# Mutating a nanobody against an aryl-sulfate sulfotransferase

The target was an aryl-sulfate sulfotransferase from Pseudomonadota.

Target sequence: MCEYFVKADPIQYEQRTRTVRIRGALTSIRLENMAWDILAEMAEEENCTTNHLIGKFHDEILAHRGEVPNFASFLRVTCMRYLRRKLIAAERAVPNAQPLASEARPPRIAAVGGRS

Starting nanobody, numbered sequentially along the chain: QVQLVESGGGLVQAGDSLRLSCAASGRTSSILRVAWFRQAPGKEREFVAAISWNFGRTYYADSVRGRFTISKDNAKNTVNLRMNSLKSEDTAIYYCAAQPSGSIGRSRDPETYAYWGQGTQVTVSS

The two are predicted to dock like this:
């Protein structure tokens, strides 16, 4: 068992319910504190409040899909996708980064006649 | 709970550098952000810089961007503020504050910070 993951402070995965106004209606959303923290980071990046960010997500889903089922699950997955995007961006920003694929081709000059 | 202790303040001349430290103890895994705020005599408390405890994202007031650097020493649970190119306008009491996990407040909003240190004086003379 990995000690790092098992020793996580329970406050990180405790759920907290918050009320958000969406299209004039008060909506209760229950998420883990870590998910709330990631949403707060995303909102800071967008120069808005967490409530505003959540409302914008809701309105966009409603506009595109006609309904908003399983919104808390959407928000959790969105947090994971946000972190994954940041990881990818950080890897691309590393100077002199090696190619990601272990099958990186020989330099094109040396292999010019062999591959596309 | 979380306790915060500032150190590193003092008297310096304009153009000098100074490093402030904020040691966090207690339930530090419950911290979302640590920030520095400052208050000059007769002025309102103003945001200086913040760092996300677990994500490492940094935030700066426009007045200090490019001159100040906030960082975290994970081994010591310490947040540092390196202040370069100090100006007389930087003279203030500097406060370390912690924003709890689960907060939906912004990094620069002092009302969302639940834990505060007692402050350390920074004085920049001409």
């Amino acid at each position: 068992m990995c000690e790092y993951f098992v020793k996580a402070d329970p406050i990180q995965y405790e759920q907290r319910t918050r009320t958000v106004r969406i299209r004039g209606a008060l909506t209760s959303i229950r998420l883990e504190n870590m998910a709330w923290d990631i949403l707060a980071e995303m909102a800071e990046e967008e120069n808005c409040t967490t409530n505003h960010l959540i409302g914008k997500f809701h309105d966009e889903i409603l506009a595109h899909r006609g309904e908003v089922p399983n919104f808390a699950s959407f928000l959790r997955v969105t947090c994971m996708r946000y972190l994954r995007r940041k990881l990818i961006a950080a890897e691309r920003a590393v100077p002199n980064a090696q190619p990601l694929a272990s099958e990186a081709r020989p330099p094109r000059i040396a292999a010019v006649g062999g591959r596309s | 709970q979380v306790q915060l202790v500032e150190s590193g303040g003092g008297l310096v001349q304009a153009g000098d550098s100074l490093r402030l430290s904020c040691a966090a103890s207690g339930r530090t895994s419950s911290i979302l952000r640590v920030a520095w705020f400052r208050q000059a005599p007769g002025k309102e408390r103003e945001f200086v810089a913040a760092i996300s405890w677990n994500f490492g994202r940094t935030y700066y007031a426009d007045s200090v961007r490019g001159r100040f650097t906030i960082s975290k020493d994970n081994a010591k649970n310490t947040v540092n503020l390196r202040m370069n190119s100090l100006k007389s306008e930087d003279t203030a009491i500097y406060y370390c504050a912690a924003q709890p996990s689960g907060s939906i407040g912004r990094s620069r909003d002092p009302e969302t910070y639940a834990y505060w240190g007692q402050g350390t004086q920074v004085t920049v003379s001409s």

Every structure and outcome here is a computed prediction, and no binding was measured.

## 1. R to G at position 33

The binder's R33, in CDR1, formed a salt bridge with target E41, hydrogen-bonded to the backbone of A40 and lay against E44. As far as predicted binding went, glycine was highly detrimental compared with the starting design, which served as the reference. The variant could not be placed reliably on the target, probably because it had lost a positive charge that complemented this acidic helix.

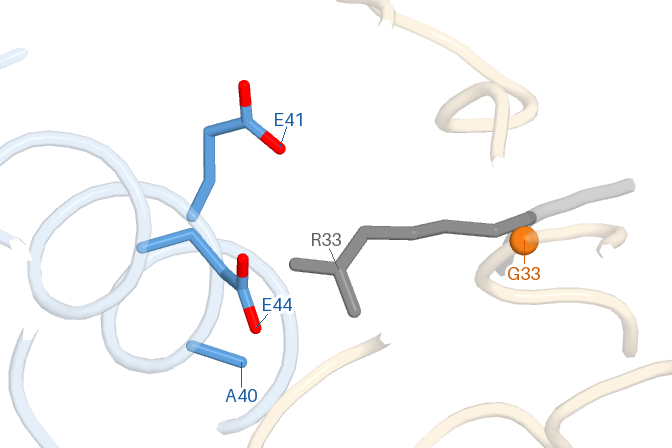
R to G at position 33 near target A40, E41 and E44, with the old side chain gray, the new one orange and target residues blue. Each close-up shows one of several predicted models, with close polar atoms joined by dashes; the text follows the consensus of the predictions, so the two can differ.

## 2. S to D at position 101

In CDR3, S101 hydrogen-bonded to target D37. Relative to the reference, aspartate made the predicted interaction much weaker. No dependable binding geometry emerged. A serine hydroxyl can donate a hydrogen bond to a carboxylate, whereas a second carboxylate would probably repel it.

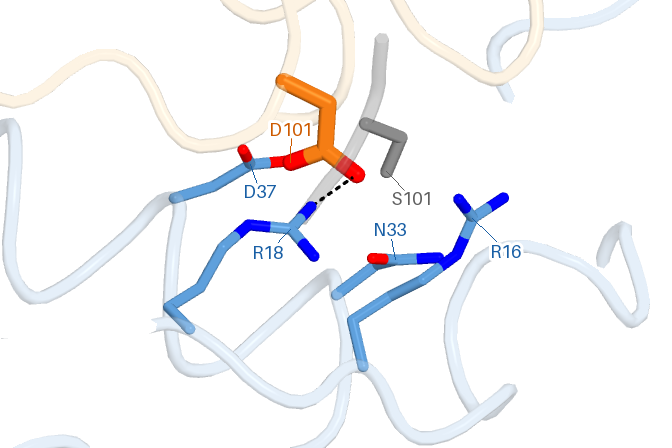
S to D at position 101, with target R16, R18, N33 and D37.

## 3. Y to E at position 59

Y59, in CDR2, hydrogen-bonded to target E41 and rested against E44. The computed outcome for glutamate was a wash, so the reference stood. E59 gave up both interactions and brought its negative charge near E44. The binder's R57 and R106 gained contact with E44, which may have compensated.

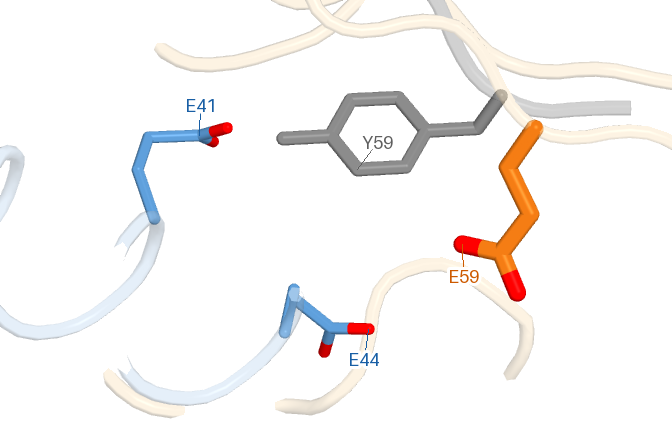
Y to E at position 59, with target E41 and E44.

## 4. G to L at position 102

The backbone of G102, in CDR3, hydrogen-bonded to target R18 and D37. Versus the reference, the leucine variant was predicted to bind far worse. Its position on the target was uncertain. Glycine probably let the loop approach closely, in a shape that a bulky side chain could not accommodate.

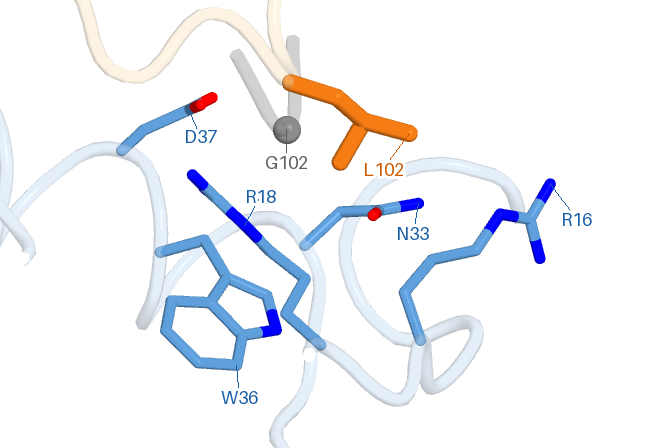
G to L at position 102, with target R16, R18, N33, W36 and D37.

## 5. R to E at position 33

This mutation reversed the charge of the binder arginine that touched target A40, E41 and E44. The variant's predicted affinity sank far below that of the reference. No reliable complex was obtained, plausibly because attraction to the target's glutamates had turned into repulsion.

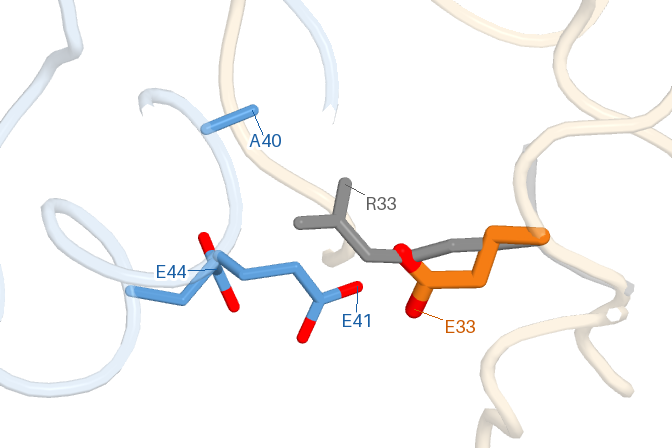
R to E at position 33, laid onto the earlier design's pose, with target A40, E41 and E44.

## 6. I to T at position 104

I104, in CDR3, nestled against target R18, W36 and T50, and its backbone hydrogen-bonded to T50. For predicted binding, threonine was beneficial, and this variant became the reference. T104 touched the same residues but lost the backbone hydrogen bond, so the contacts did not explain the gain. A smaller, more polar side chain may simply have suited this partly polar site.

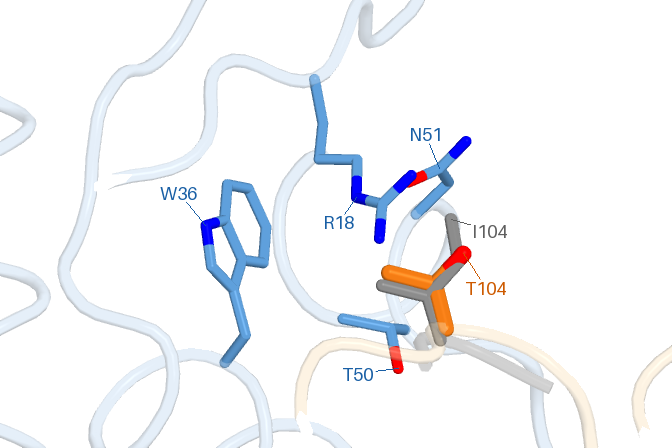
I to T at position 104, with target R18, W36, T50 and N51.

## 7. L to F at position 32

L32, in CDR1, leaned on target D37. Phenylalanine made the modelled interaction stronger, and it joined T104 in the new reference.

F32 extended the contact to A40 and E41, suggesting that the broad ring covered the helix better. Elsewhere, T104 and the backbone of S103 gained hydrogen bonds to target R18. The binder's R33 lost its bond to the A40 backbone, and R57 was no longer near the similarly charged target K86. These shifts may also have mattered.

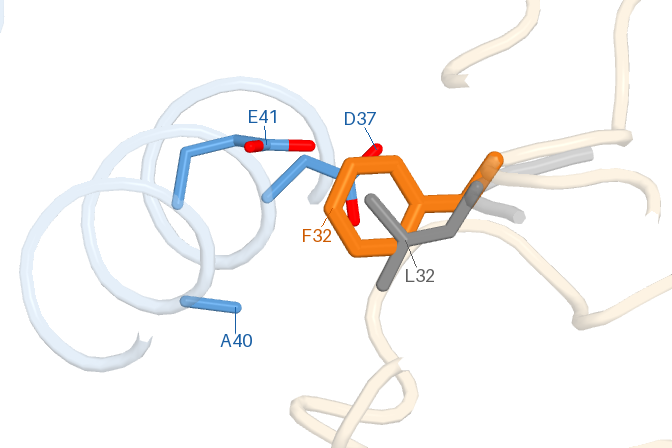
L to F at position 32, with target D37, A40 and E41.

## 8. R to I at position 33

In this reference, R33 formed salt bridges with target E41 and E44. The predicted outcome for isoleucine was a large loss.

I33 had no lasting hold on the target. The binder's F32 also lost contact with A40 and E41, and R27 with I11. R57 gained contact with E41 and a salt bridge to E45, but came near K86 again. Together with the glycine and glutamate variants, this suggested that position 33 needed arginine's reach and positive charge.

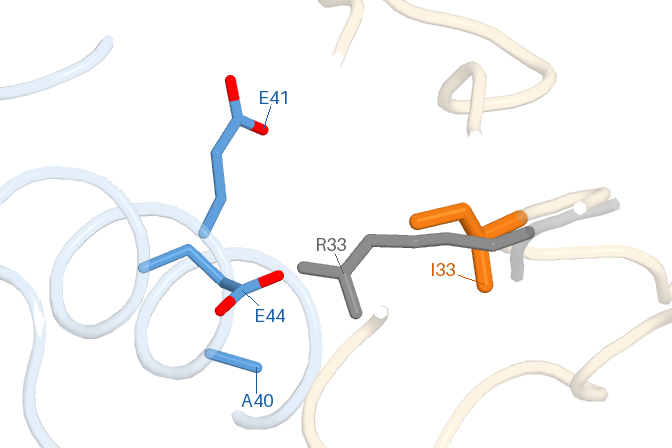
R to I at position 33, with target A40, E41 and E44.

## 9. S to P at position 107

S107, in CDR3, hydrogen-bonded to target E44 through both backbone and side chain. Versus the reference, the proline variant was predicted to bind better, and it took over as the reference, carrying F32 and T104 with it. P107 sat against E44 without either hydrogen bond. Its ring restricts the backbone, so it may have steadied the loop in a suitable shape.

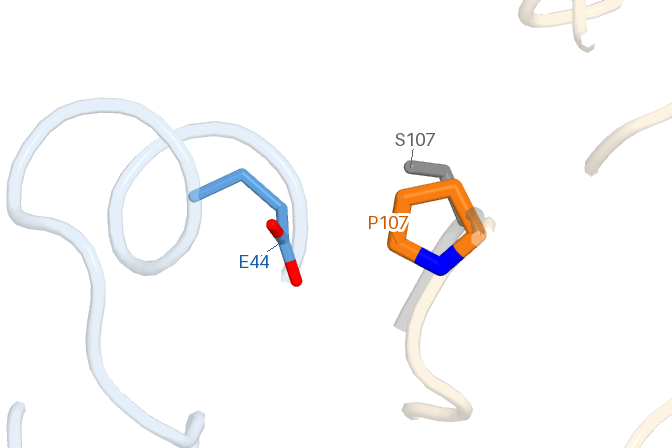
S to P at position 107, with target E44.

## 10. S to D at position 30

S30, in CDR1, touched target I11. The aspartate variant's computed affinity stayed about level with the reference, and the mutation was not kept. D30 still touched I11, although hydrogen bonds from binder S29 to target D9 and from binder T104 to target R18 disappeared. Neither seemed essential by itself.

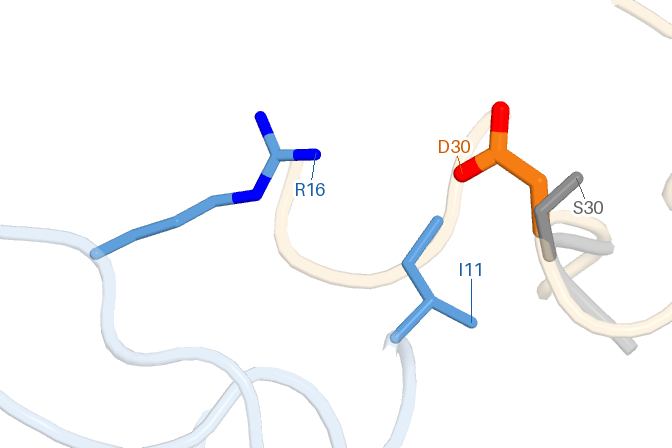
S to D at position 30, with target I11 and R16.

## 11. T to P at position 28

T28, in CDR1, made no persistent contact with the target. As far as predicted binding went, proline was neutral, and the reference was unchanged. P28 also stayed out of the interface, which probably explained the tolerance. The loss of a contact between binder F55 and target L83 carried no evident cost.

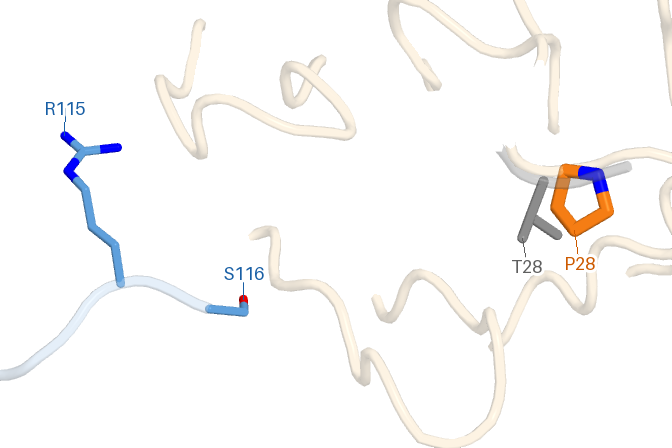
T to P at position 28, with target R115 and S116.

## 12. S to V at position 29

S29, in CDR1, lay against target D9 and hydrogen-bonded to it. Relative to the reference, valine made the predicted interaction far weaker. The variant had no trustworthy placement. Valine's branched, nonpolar side chain cannot hydrogen-bond and may have fitted poorly against this polar loop.

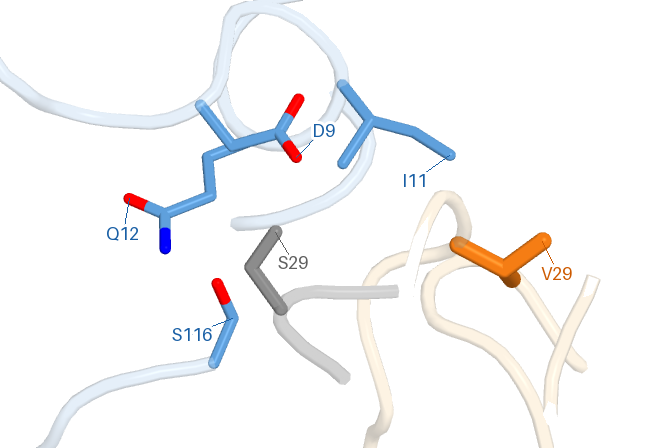
S to V at position 29, laid onto the earlier design's pose, with target D9, I11, Q12 and S116.

## 13. S to Y at position 52

S52, in CDR2, hydrogen-bonded to target E41. The computed outcome for tyrosine was a heavy loss against the reference. The binding geometry was left unresolved. Tyrosine also has a hydroxyl, but carries it on a large ring that probably could not fit where serine had met E41.

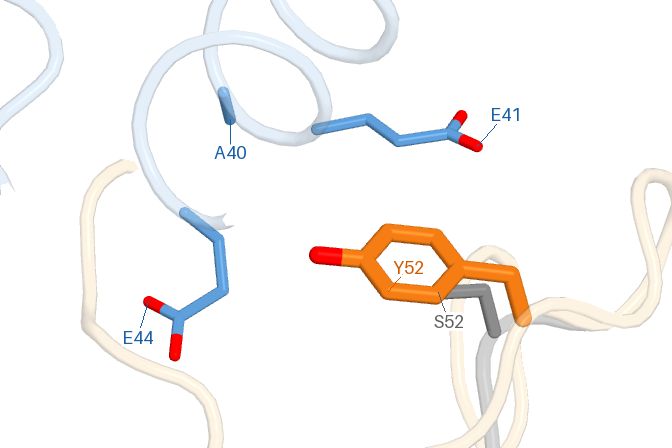
S to Y at position 52, with target A40, E41 and E44.

## 14. S to E at position 29

Here glutamate replaced the binder serine that touched and hydrogen-bonded to target D9. The variant was predicted to bind about as well as the reference, and serine was retained. E29 stayed against D9 and hydrogen-bonded to its backbone, perhaps offsetting the repulsion between their charges. Set beside valine, this suggested that hydrogen bonding or an unbranched start to the side chain mattered more than charge.

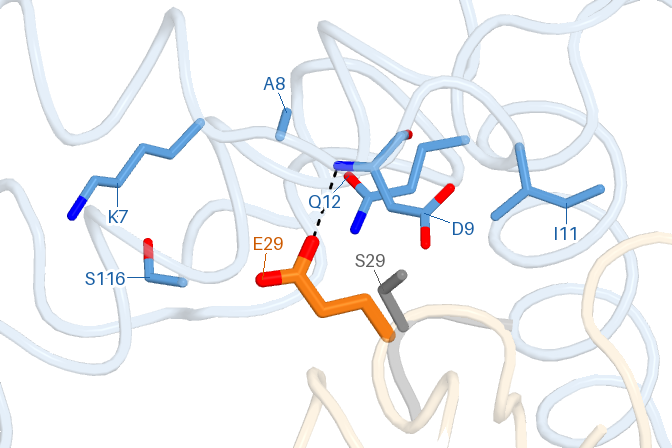
S to E at position 29, with target K7, A8, D9, I11, Q12 and S116.

## 15. P to E at position 107

The binder's P107 rested against target E44. With glutamate there, predicted affinity fell far below the reference. E107 put a negative charge near E44, and the disturbance appeared to spread. The binder's R33 switched its salt bridge from E41 to E44, while F32 and S52 also lost their hold on E41.

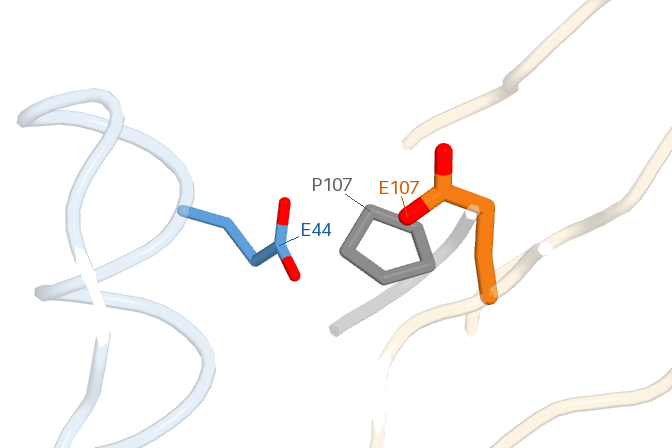
P to E at position 107, with target E44.

## 16. P to R at position 107

This mutation replaced the same proline, beside target E44, with a positively charged residue. For predicted binding, arginine was detrimental, though less so than glutamate, and proline stayed.

R107 lay against E44, forming a salt bridge and a backbone hydrogen bond. The binder's R33 also bridged to E44, and R57 gained a hydrogen bond to target Y82. However, R57 and R106 both lost their interactions with E44. The new arginine probably displaced existing partners while giving up proline's rigidity.

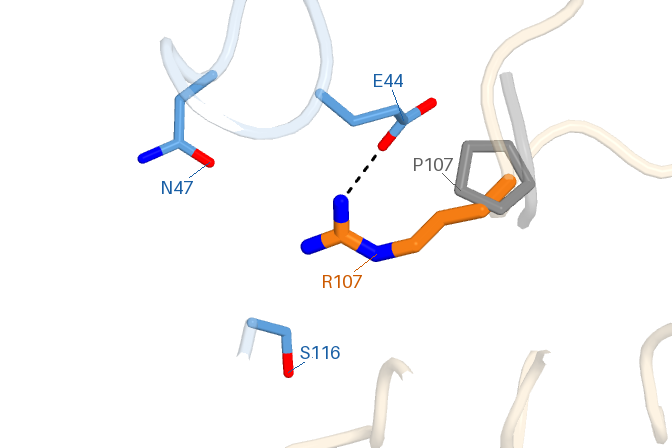
P to R at position 107, with target E44, N47 and S116.

## The final design and what the target favored

The best design was variant 9, which combined L to F at position 32, I to T at position 104 and S to P at position 107. It was predicted to bind far better than the starting nanobody, with a confidently modelled interface.

Final sequence: QVQLVESGGGLVQAGDSLRLSCAASGRTSSIFRVAWFRQAPGKEREFVAAISWNFGRTYYADSVRGRFTISKDNAKNTVNLRMNSLKSEDTAIYYCAAQPSGSTGRPRDPETYAYWGQGTQVTVSS

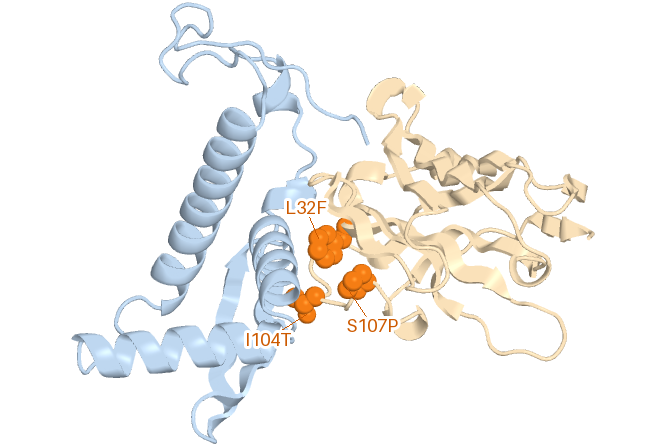
The whole final complex, with the target pale blue, the binder pale orange and side chains that differ from the start as orange spheres.

The predictions favored a binder built around the target's acidic helix at D37, E41 and E44. They called for arginine at binder position 33 to pair with E41, small hydroxyl side chains at 52 and 101 to hydrogen-bond to E41 and D37, and an aromatic ring at 32 to cover the helix. Beside E44, proline at 107 did better than any residue tried that offered hydrogen bonds or charge. Binder R57 and R106 also engaged E44, but were never mutated.

In CDR3, the predictions favored glycine at 102, whose backbone bonded to target R16 and D37 in the final model, and a small polar threonine at 104 against R18, W36 and T50. At target D9, binder position 29 accepted polar serine or glutamate. Positions 28, 30 and 59 each tolerated the substitution tried.

The changes to avoid, according to these predictions, were losing R33, adding bulk at 52 or 102, placing valine at 29, introducing a negative charge at 33, 101 or 107, and adding another arginine beside E44 at 107.